Exploring a minibinder's interface with a viral tail protein

The starting design is a 76-residue minibinder that lays its second and third helices across a mostly helical face of its target, a tail protein from a viral metagenome.

Target sequence: MITDDDIKEITECFVEIVNKTGELETITGSYKDKRSLAIQIVGTMISTGFIIDDGKLRMLNDGVDKPTIKVTMDKNTYWGVLNSTNSGLARAKIFTGVFTEESIMVSPLPGIGGGMLHIENVIQIFDIIAKQVMG

Starting design: DDDDDAVDEFLRDLDDIFDDLFDDDDDDEDSPENVLRVVLAARRLYRRAARGNEGLRDKFFRAFIDVLVALFQAVN

Predicted structure:
């Protein structure tokens, strides 16, 4: 069974990998450190996630008061997105999770107040992770 | 030299972790949960090795990434 500590440790692992490979700076050079993603894991009180900060990825250990995007999924869904072998697979898993399987919840909701931009921002974070790990 | 011995020991330890996943003829060897445990075990090994020999950190990191890639391919 995947534990809350497993989720925290794997999130920290990917942040380290992305930052060590160095290519995030090149890909995200136009971002102004304004993307925030808080991931709520179903069945726990843990909130984790990512923020892009000056060309580096940073783990959100304590959550964020007002995240730009809040994403809710269970531990198995989260791990499945993280272990994608390419960016196309990561994008497909997120899109399917949000629109088809309803295994991924995004706030604000799709179709309300720019909700499609929020889903693209979620995809971009995980897309970057998949690219940095798999190349 | 001593650096080569440290790298060889690290690679052997990684192979042991990887072999434990695939030597068990149980039908859950490919489970997402088991792969995650192996990834975290490999990460813990990398972090310990890197702390013990900072000059070889990049070599240890690359070996860890190679294991990660292989594990992700195995579950997808």
């Amino acid at each position: 069974m995947i534990t809350d500590d497993d989720i925290k440790e794997i999130t920290e692992c990917f942040v380290e990998i992305v930052n060590k490979t160095g290519e995030l700076e090149t890909i995200t050079g136009s971002y102004k450190d304004k993307r925030s993603l808080a991931i709520q894991i179903v069945g726990t009180m843990i909130s984790t996630g990512f923020i892009i900060d000056d060309g580096k990825l940073r783990m959100l250990n304590d959550g964020v008061d007002k995240p730009t995007i809040k994403v809710t999924m269970d531990k198995n869904t989260y791990w499945g997105v993280l272990n994608s072998t390419n960016s196309g697979l990561a994008r497909a898993k997120i899109f399917t999770g949000v629109f088809t399987e309803e295994s991924i919840m995004v706030s604000p909701l799709p179709g309300i107040g720019g909700g499609m931009l929020h889903i693209e921002n979620v995809i971009q974070i995980f897309d970057i992770i998949a690219k940095q790990v798999m190349g | 030299d001593d650096d080569d011995d440290a790298v060889d020991e690290f690679l052997r330890d990684l192979d042991d972790i990887f072999d434990d996943l695939f030597d068990d003829d149980d039908d859950d060897e490919d489970s997402p949960e088991n792969v995650l445990r192996v990834v975290l075990a490999a990460r813990r090994l990398y972090r310990r090795a890197a702390r013990g020999n900072e000059g070889l950190r990049d070599k240890f990191f690359r070996a860890f990434i190679d294991v990660l890639v292989a594990l992700f391919q195995a579950v997808n």

On the binder's helix 2, Leu36 and Leu40 cover target Ile10, while arginines pair with target Glu9, Glu12 and Glu16. On helix 3, Phe61, Phe64 and Ile65 gather around target Ile17, and Phe72 sits against target Phe14 and Trp79.

All structures and outcomes here are computed predictions, not laboratory measurements. Each design is compared with the template, the best design so far, and mutations always refer to the binder.

Q: What does P32L/F61D do?

A: It is predicted to be very damaging, and no reliable pose emerges. Pro32's backbone hydrogen-bonds to target Trp79 in the template, and Phe61 rests on target Ile17 and Lys20. Putting a charge beside that isoleucine may be costly, though either mutation could be responsible.

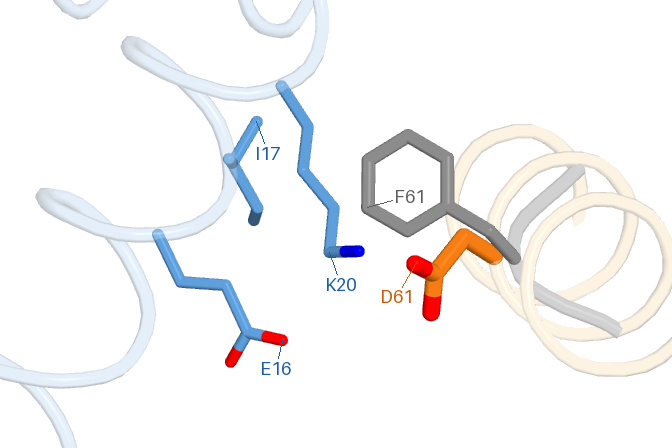
F61D near target Glu16, Ile17 and Lys20, with the old side chain gray, the new one orange and target residues blue. The close-ups each come from a single predicted structure, whose polar contacts are dashed; the description keeps to bonds found in a majority of the models.

Q: How does E33L/R43Y/F72Q fare?

A: Computed binding is about unchanged, and the template stays. The binder shifts, and Leu33 lets go of the target's N-terminus. Tyr43 replaces arginine's salt bridges with a hydrogen bond to target Glu16, while Gln72 leaves the target's aromatic rings and lies against Met134 and Gly135. New contacts from binder Leu36 to target Leu82 and Asn83 may compensate.

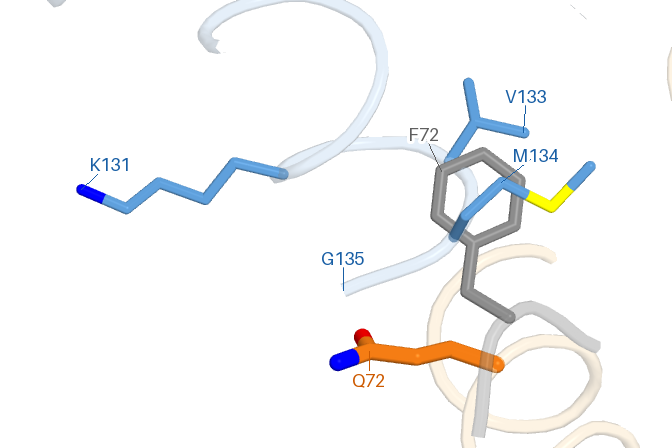
F72Q with target Val133, Met134 and Gly135.

Q: What about R37H/R43W/F61A?

A: Computed binding goes down sharply. His37 gains a hydrogen bond to target Asp6, and Trp43 trades salt bridges for packing against target Glu9, Cys13 and Glu16. Ala61 no longer reaches target Ile17, a plausible cost of removing the ring, though not an isolated one.

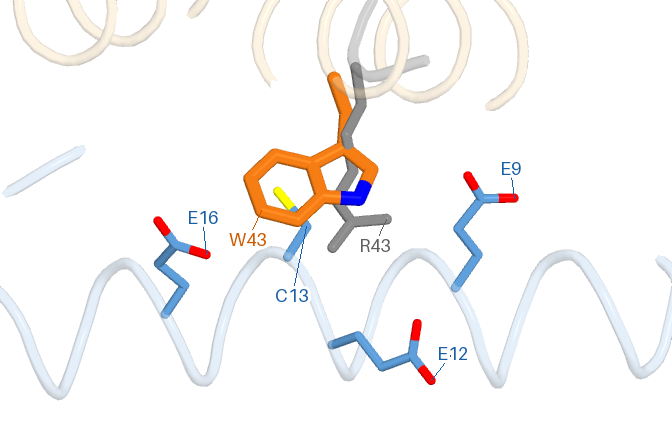
R43W with target Glu9, Glu12, Cys13 and Glu16.

Q: What happens with P32W/F61Y?

A: The pair is predicted to impair binding. Trp32 lies against target Ile2, Asn76 and Trp79 but lacks proline's backbone hydrogen bond. Tyr61 keeps target Lys20 and loses Ile17, so even a similar ring may not preserve that hydrophobic contact.

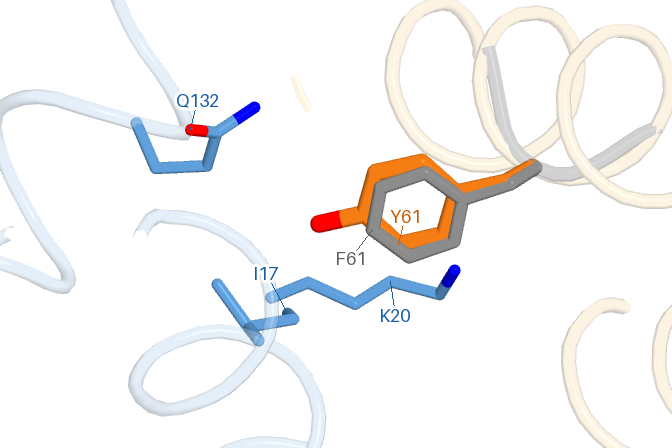
F61Y with target Ile17, Lys20 and Gln132.

Q: How does P32E/E33D/F72L compare?

A: It is predicted to be very harmful. The mutations alter both ends of the interface, where Pro32 and Glu33 hold target Trp79 and Met1, and where Phe72 meets target Phe14. With no trustworthy pose, contacts cannot tell us which matters.

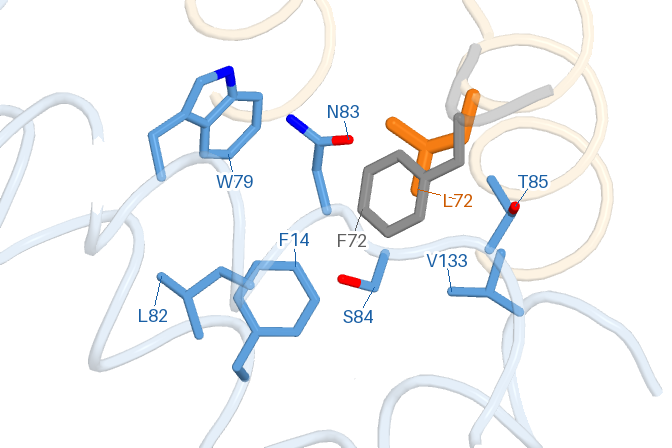
F72L with target Phe14, Trp79, Asn83 and Val133.

Q: What comes of L36V/F64L?

A: Computed binding falls steeply, and the binder's placement becomes uncertain. In the template, Leu36 nestles among target Ile2, Ile10 and Trp79, and Phe64 covers target Cys13 and Ile17. Both replacements are hydrophobic but smaller, so they may leave these patches underfilled.

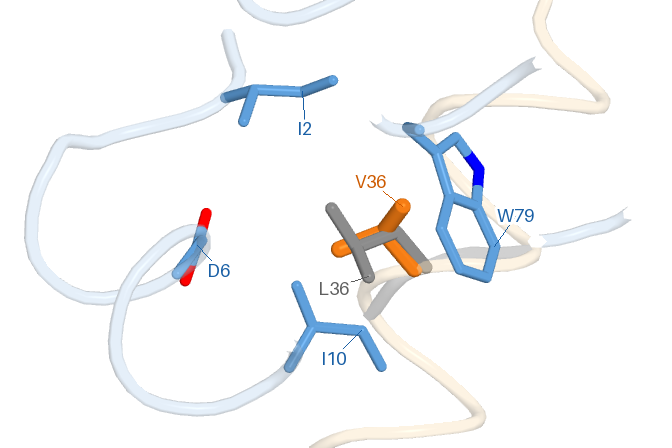
L36V with target Ile2, Asp6, Ile10 and Trp79.

Q: What does R37H/I65K do?

A: It is predicted to improve binding and becomes the template. Where Arg37 only grazes target Met1, His37 hydrogen-bonds to target Asp6. Lys65 keeps isoleucine's contact with target Ile17 and extends to target Thr21 and Val133, bonding to the latter's backbone. Lysine may suit this spot because its long carbon chain can pack while its tip donates a hydrogen bond.

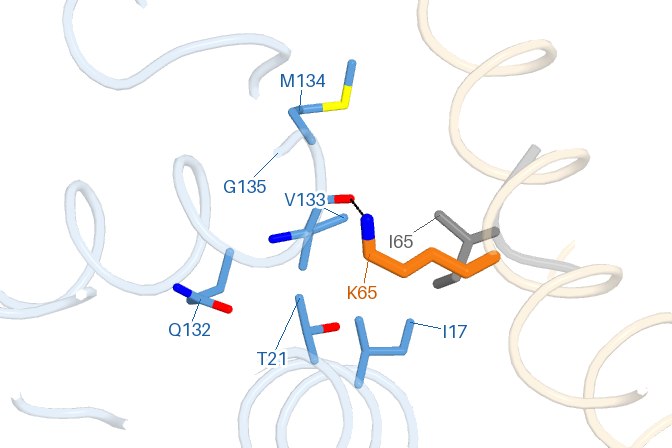
I65K with target Ile17, Thr21, Val133 and Gly135.

Q: How does E33D/R43W/F72L fare?

A: Computed binding goes up, and these mutations join the template. Asp33 stays on the target's N-terminus and adds a hydrogen bond to its Met1 backbone. Trp43 gives up salt bridges to spread over target Glu9, Cys13 and Glu16, a reminder that glutamates also offer carbon surface. Leu72 leaves target Phe14 and Trp79 but touches target Asn83 and Met134.

All three appear in earlier losing designs. That casts suspicion on their companions F61A and P32E, although the template differs too.

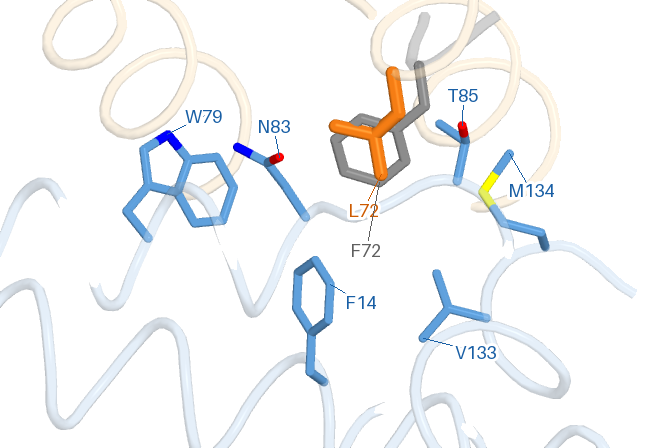
F72L with target Phe14, Trp79, Asn83 and Met134.

Q: What about R57K/F64M?

A: This design is predicted to impair binding severely. Lys57 moves away from target Lys20, a like charge, while Met64 loses phenylalanine's hold on target Cys13 and Ile17. The lost packing seems the likelier cause, and new salt bridges elsewhere do not rescue the design.

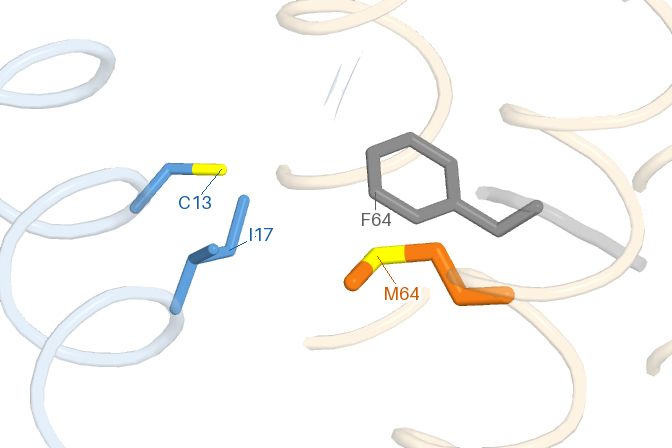
F64M with target Cys13 and Ile17.

Q: What happens with V39I/R57E?

A: The pair is predicted to be harmless but no better, so it is not kept. Ile39 adds target Trp79 to valine's contact with target Ile10, and Glu57 turns repulsion from target Lys20 into a salt bridge. These attractive contacts do not explain the flat result.

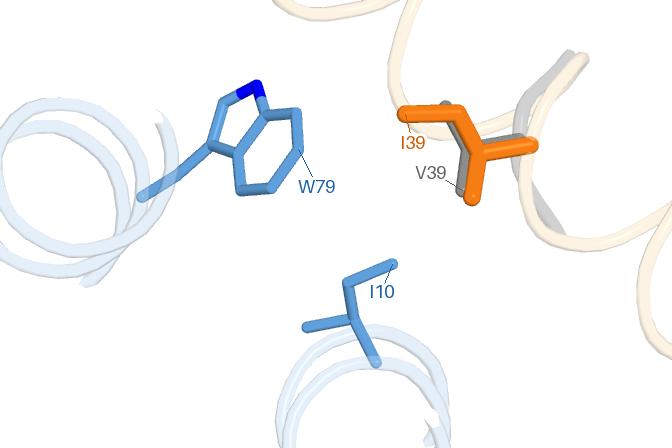
V39I with target Ile10 and Trp79.

Q: How does W43L/R44K compare?

A: It is predicted to be highly damaging, leaving no dependable pose. The template's Trp43 and Arg44 both lean on target Glu9, with the arginine also forming a salt bridge. Leucine offers less surface and lysine lacks arginine's flat, forked tip, and either difference could matter.

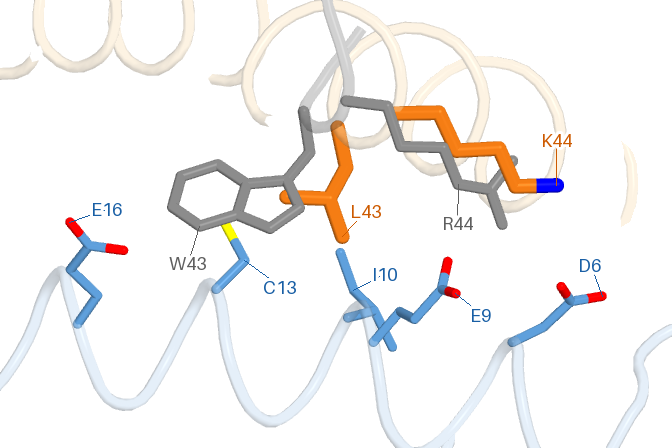
W43L/R44K with target Asp6, Glu9, Cys13 and Glu16.

Q: What comes of D16R/R57E/R62K?

A: Computed binding holds about level, and the template stands. Binder positions 16 and 62 have no lasting contact with the target before or after. Glu57 again pairs with target Lys20 but also sits near target Glu16, perhaps swapping one repulsion for another.

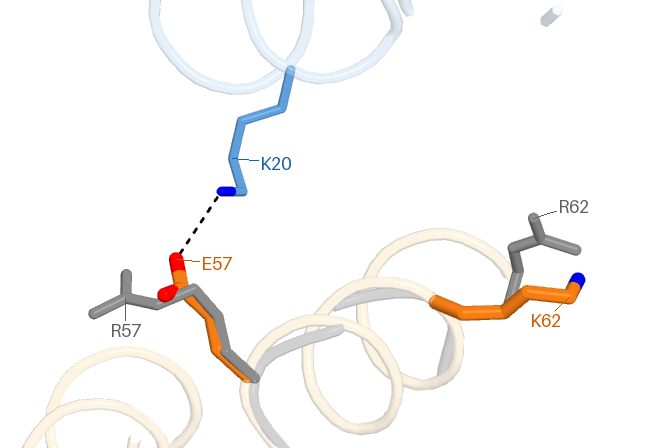
R57E/R62K with target Lys20.

Q: What does D33A/L40A/V69L do?

A: Computed binding goes far down, with no clear placement for the binder. The alanines trim away side chains that meet target Met1 and Ile2 (from Asp33) and target Asp6, Glu9 and Ile10 (from Leu40). Lost packing is a reasonable guess, but enlarging Val69 beside target Met134 could also contribute.

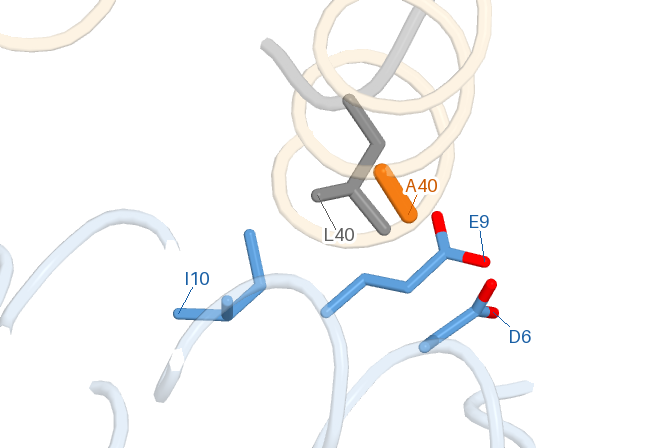
L40A with target Asp6, Glu9 and Ile10.

Q: How does R47F/L72D fare?

A: It is predicted to be strongly harmful, and the pose is unresolved. Arg47 only brushes target Glu12 in the template, whereas Leu72 rests against target Asn83 and Met134. Since an earlier design tolerates Gln72, aspartate's charge or short reach may be the trouble, though Phe47 cannot be excluded.

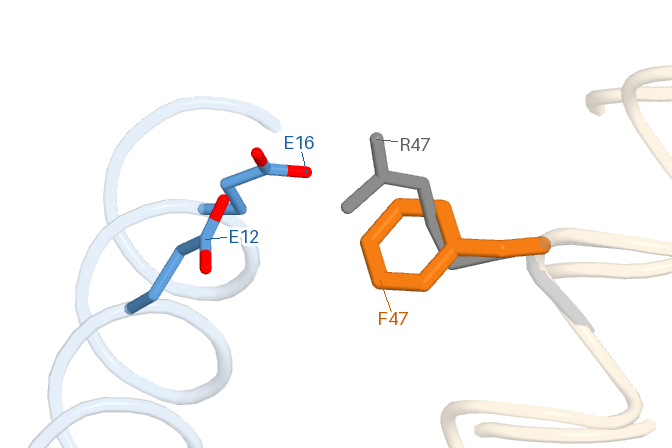
R47F with target Glu12 and Glu16.

Q: What about P32S/R57E/L68I?

A: These mutations are predicted to be tolerated without gain and are not carried forward. Ser32 preserves proline's backbone hydrogen bond to target Trp79 and bonds through its side chain too. Glu57 pairs with target Lys20, and Ile68 gives up only leucine's glancing contact with target Ile17 and Val133.

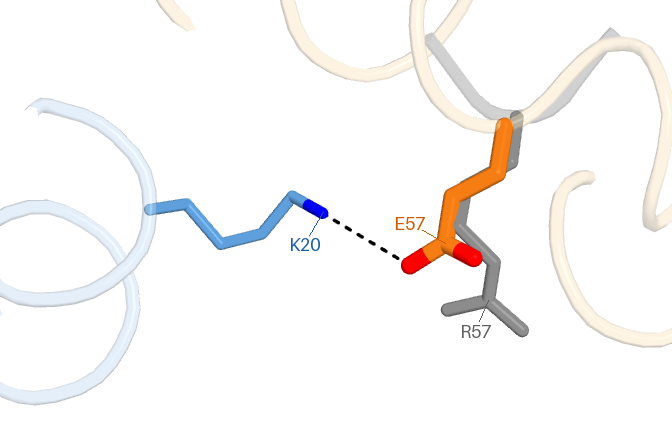
R57E with target Lys20.

Q: What happens with L36W/H37L/N76Y?

A: Computed binding drops a long way. Trp36 reaches further than leucine, to target Ile7 and Lys75, but Leu37 cannot make histidine's hydrogen bonds to target Met1 and Asp6. Tyr76 swaps a bond to the backbone of target Asn83 for one to target Trp79. Binder Pro32 and Asp33 lose their hydrogen bonds too, suggesting that added bulk is a poor trade for this polar network.

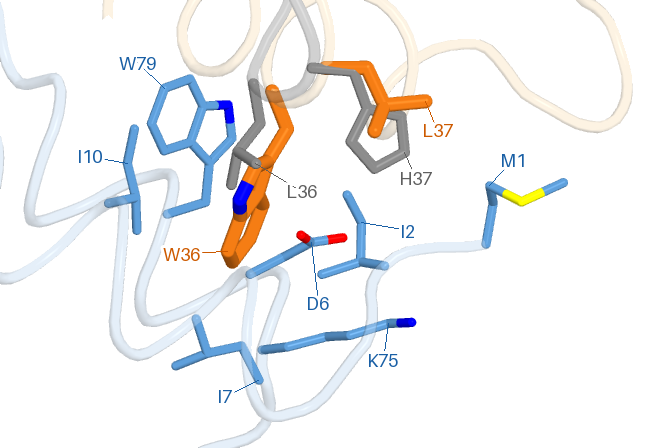
L36W/H37L with target Met1, Asp6, Ile7, Lys75 and Trp79.

The best design overall carries E33D/R37H/R43W/I65K/F72L. It is predicted to bind better than the start, with a confidently modelled interface.

Final design: DDDDDAVDEFLRDLDDIFDDLFDDDDDDEDSPDNVLHVVLAAWRLYRRAARGNEGLRDKFFRAFKDVLVALLQAVN

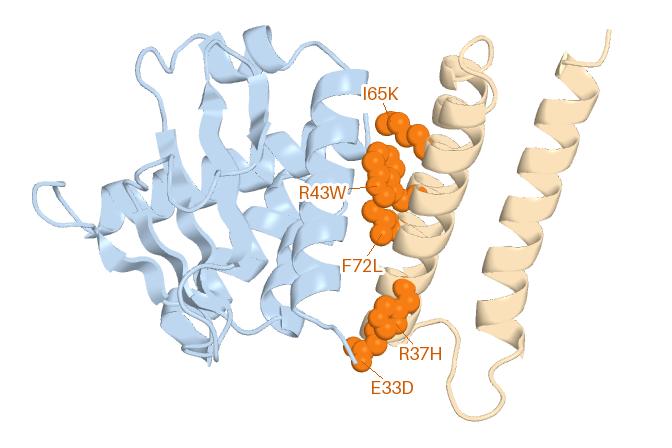
The final complex, with the target pale blue, the binder pale orange and side chains that differ from the start as orange spheres.

What does this target want? Every design combines mutations, so individual roles are inferred. On binder helix 2, the predictions favor leucines at 36 and 40 over target Ile10, a long or aromatic side chain such as tryptophan at 43, and Arg44 against target Glu9. They also favor hydrogen bonds from binder position 32, Asp33 and His37 to target Trp79, Met1 and Asp6.

On helix 3, they favor phenylalanines at 61 and 64 around target Ile17, Lys65 reaching the target's C-terminal backbone, and an uncharged residue at 72. A salt bridge from binder position 57 brings no evident gain. The predictions argue against shrinking binder residues 36, 40, 43, 61 or 64, placing aspartate at 61 or 72, and adding bulk at the expense of the hydrogen bonds near the target's N-terminus.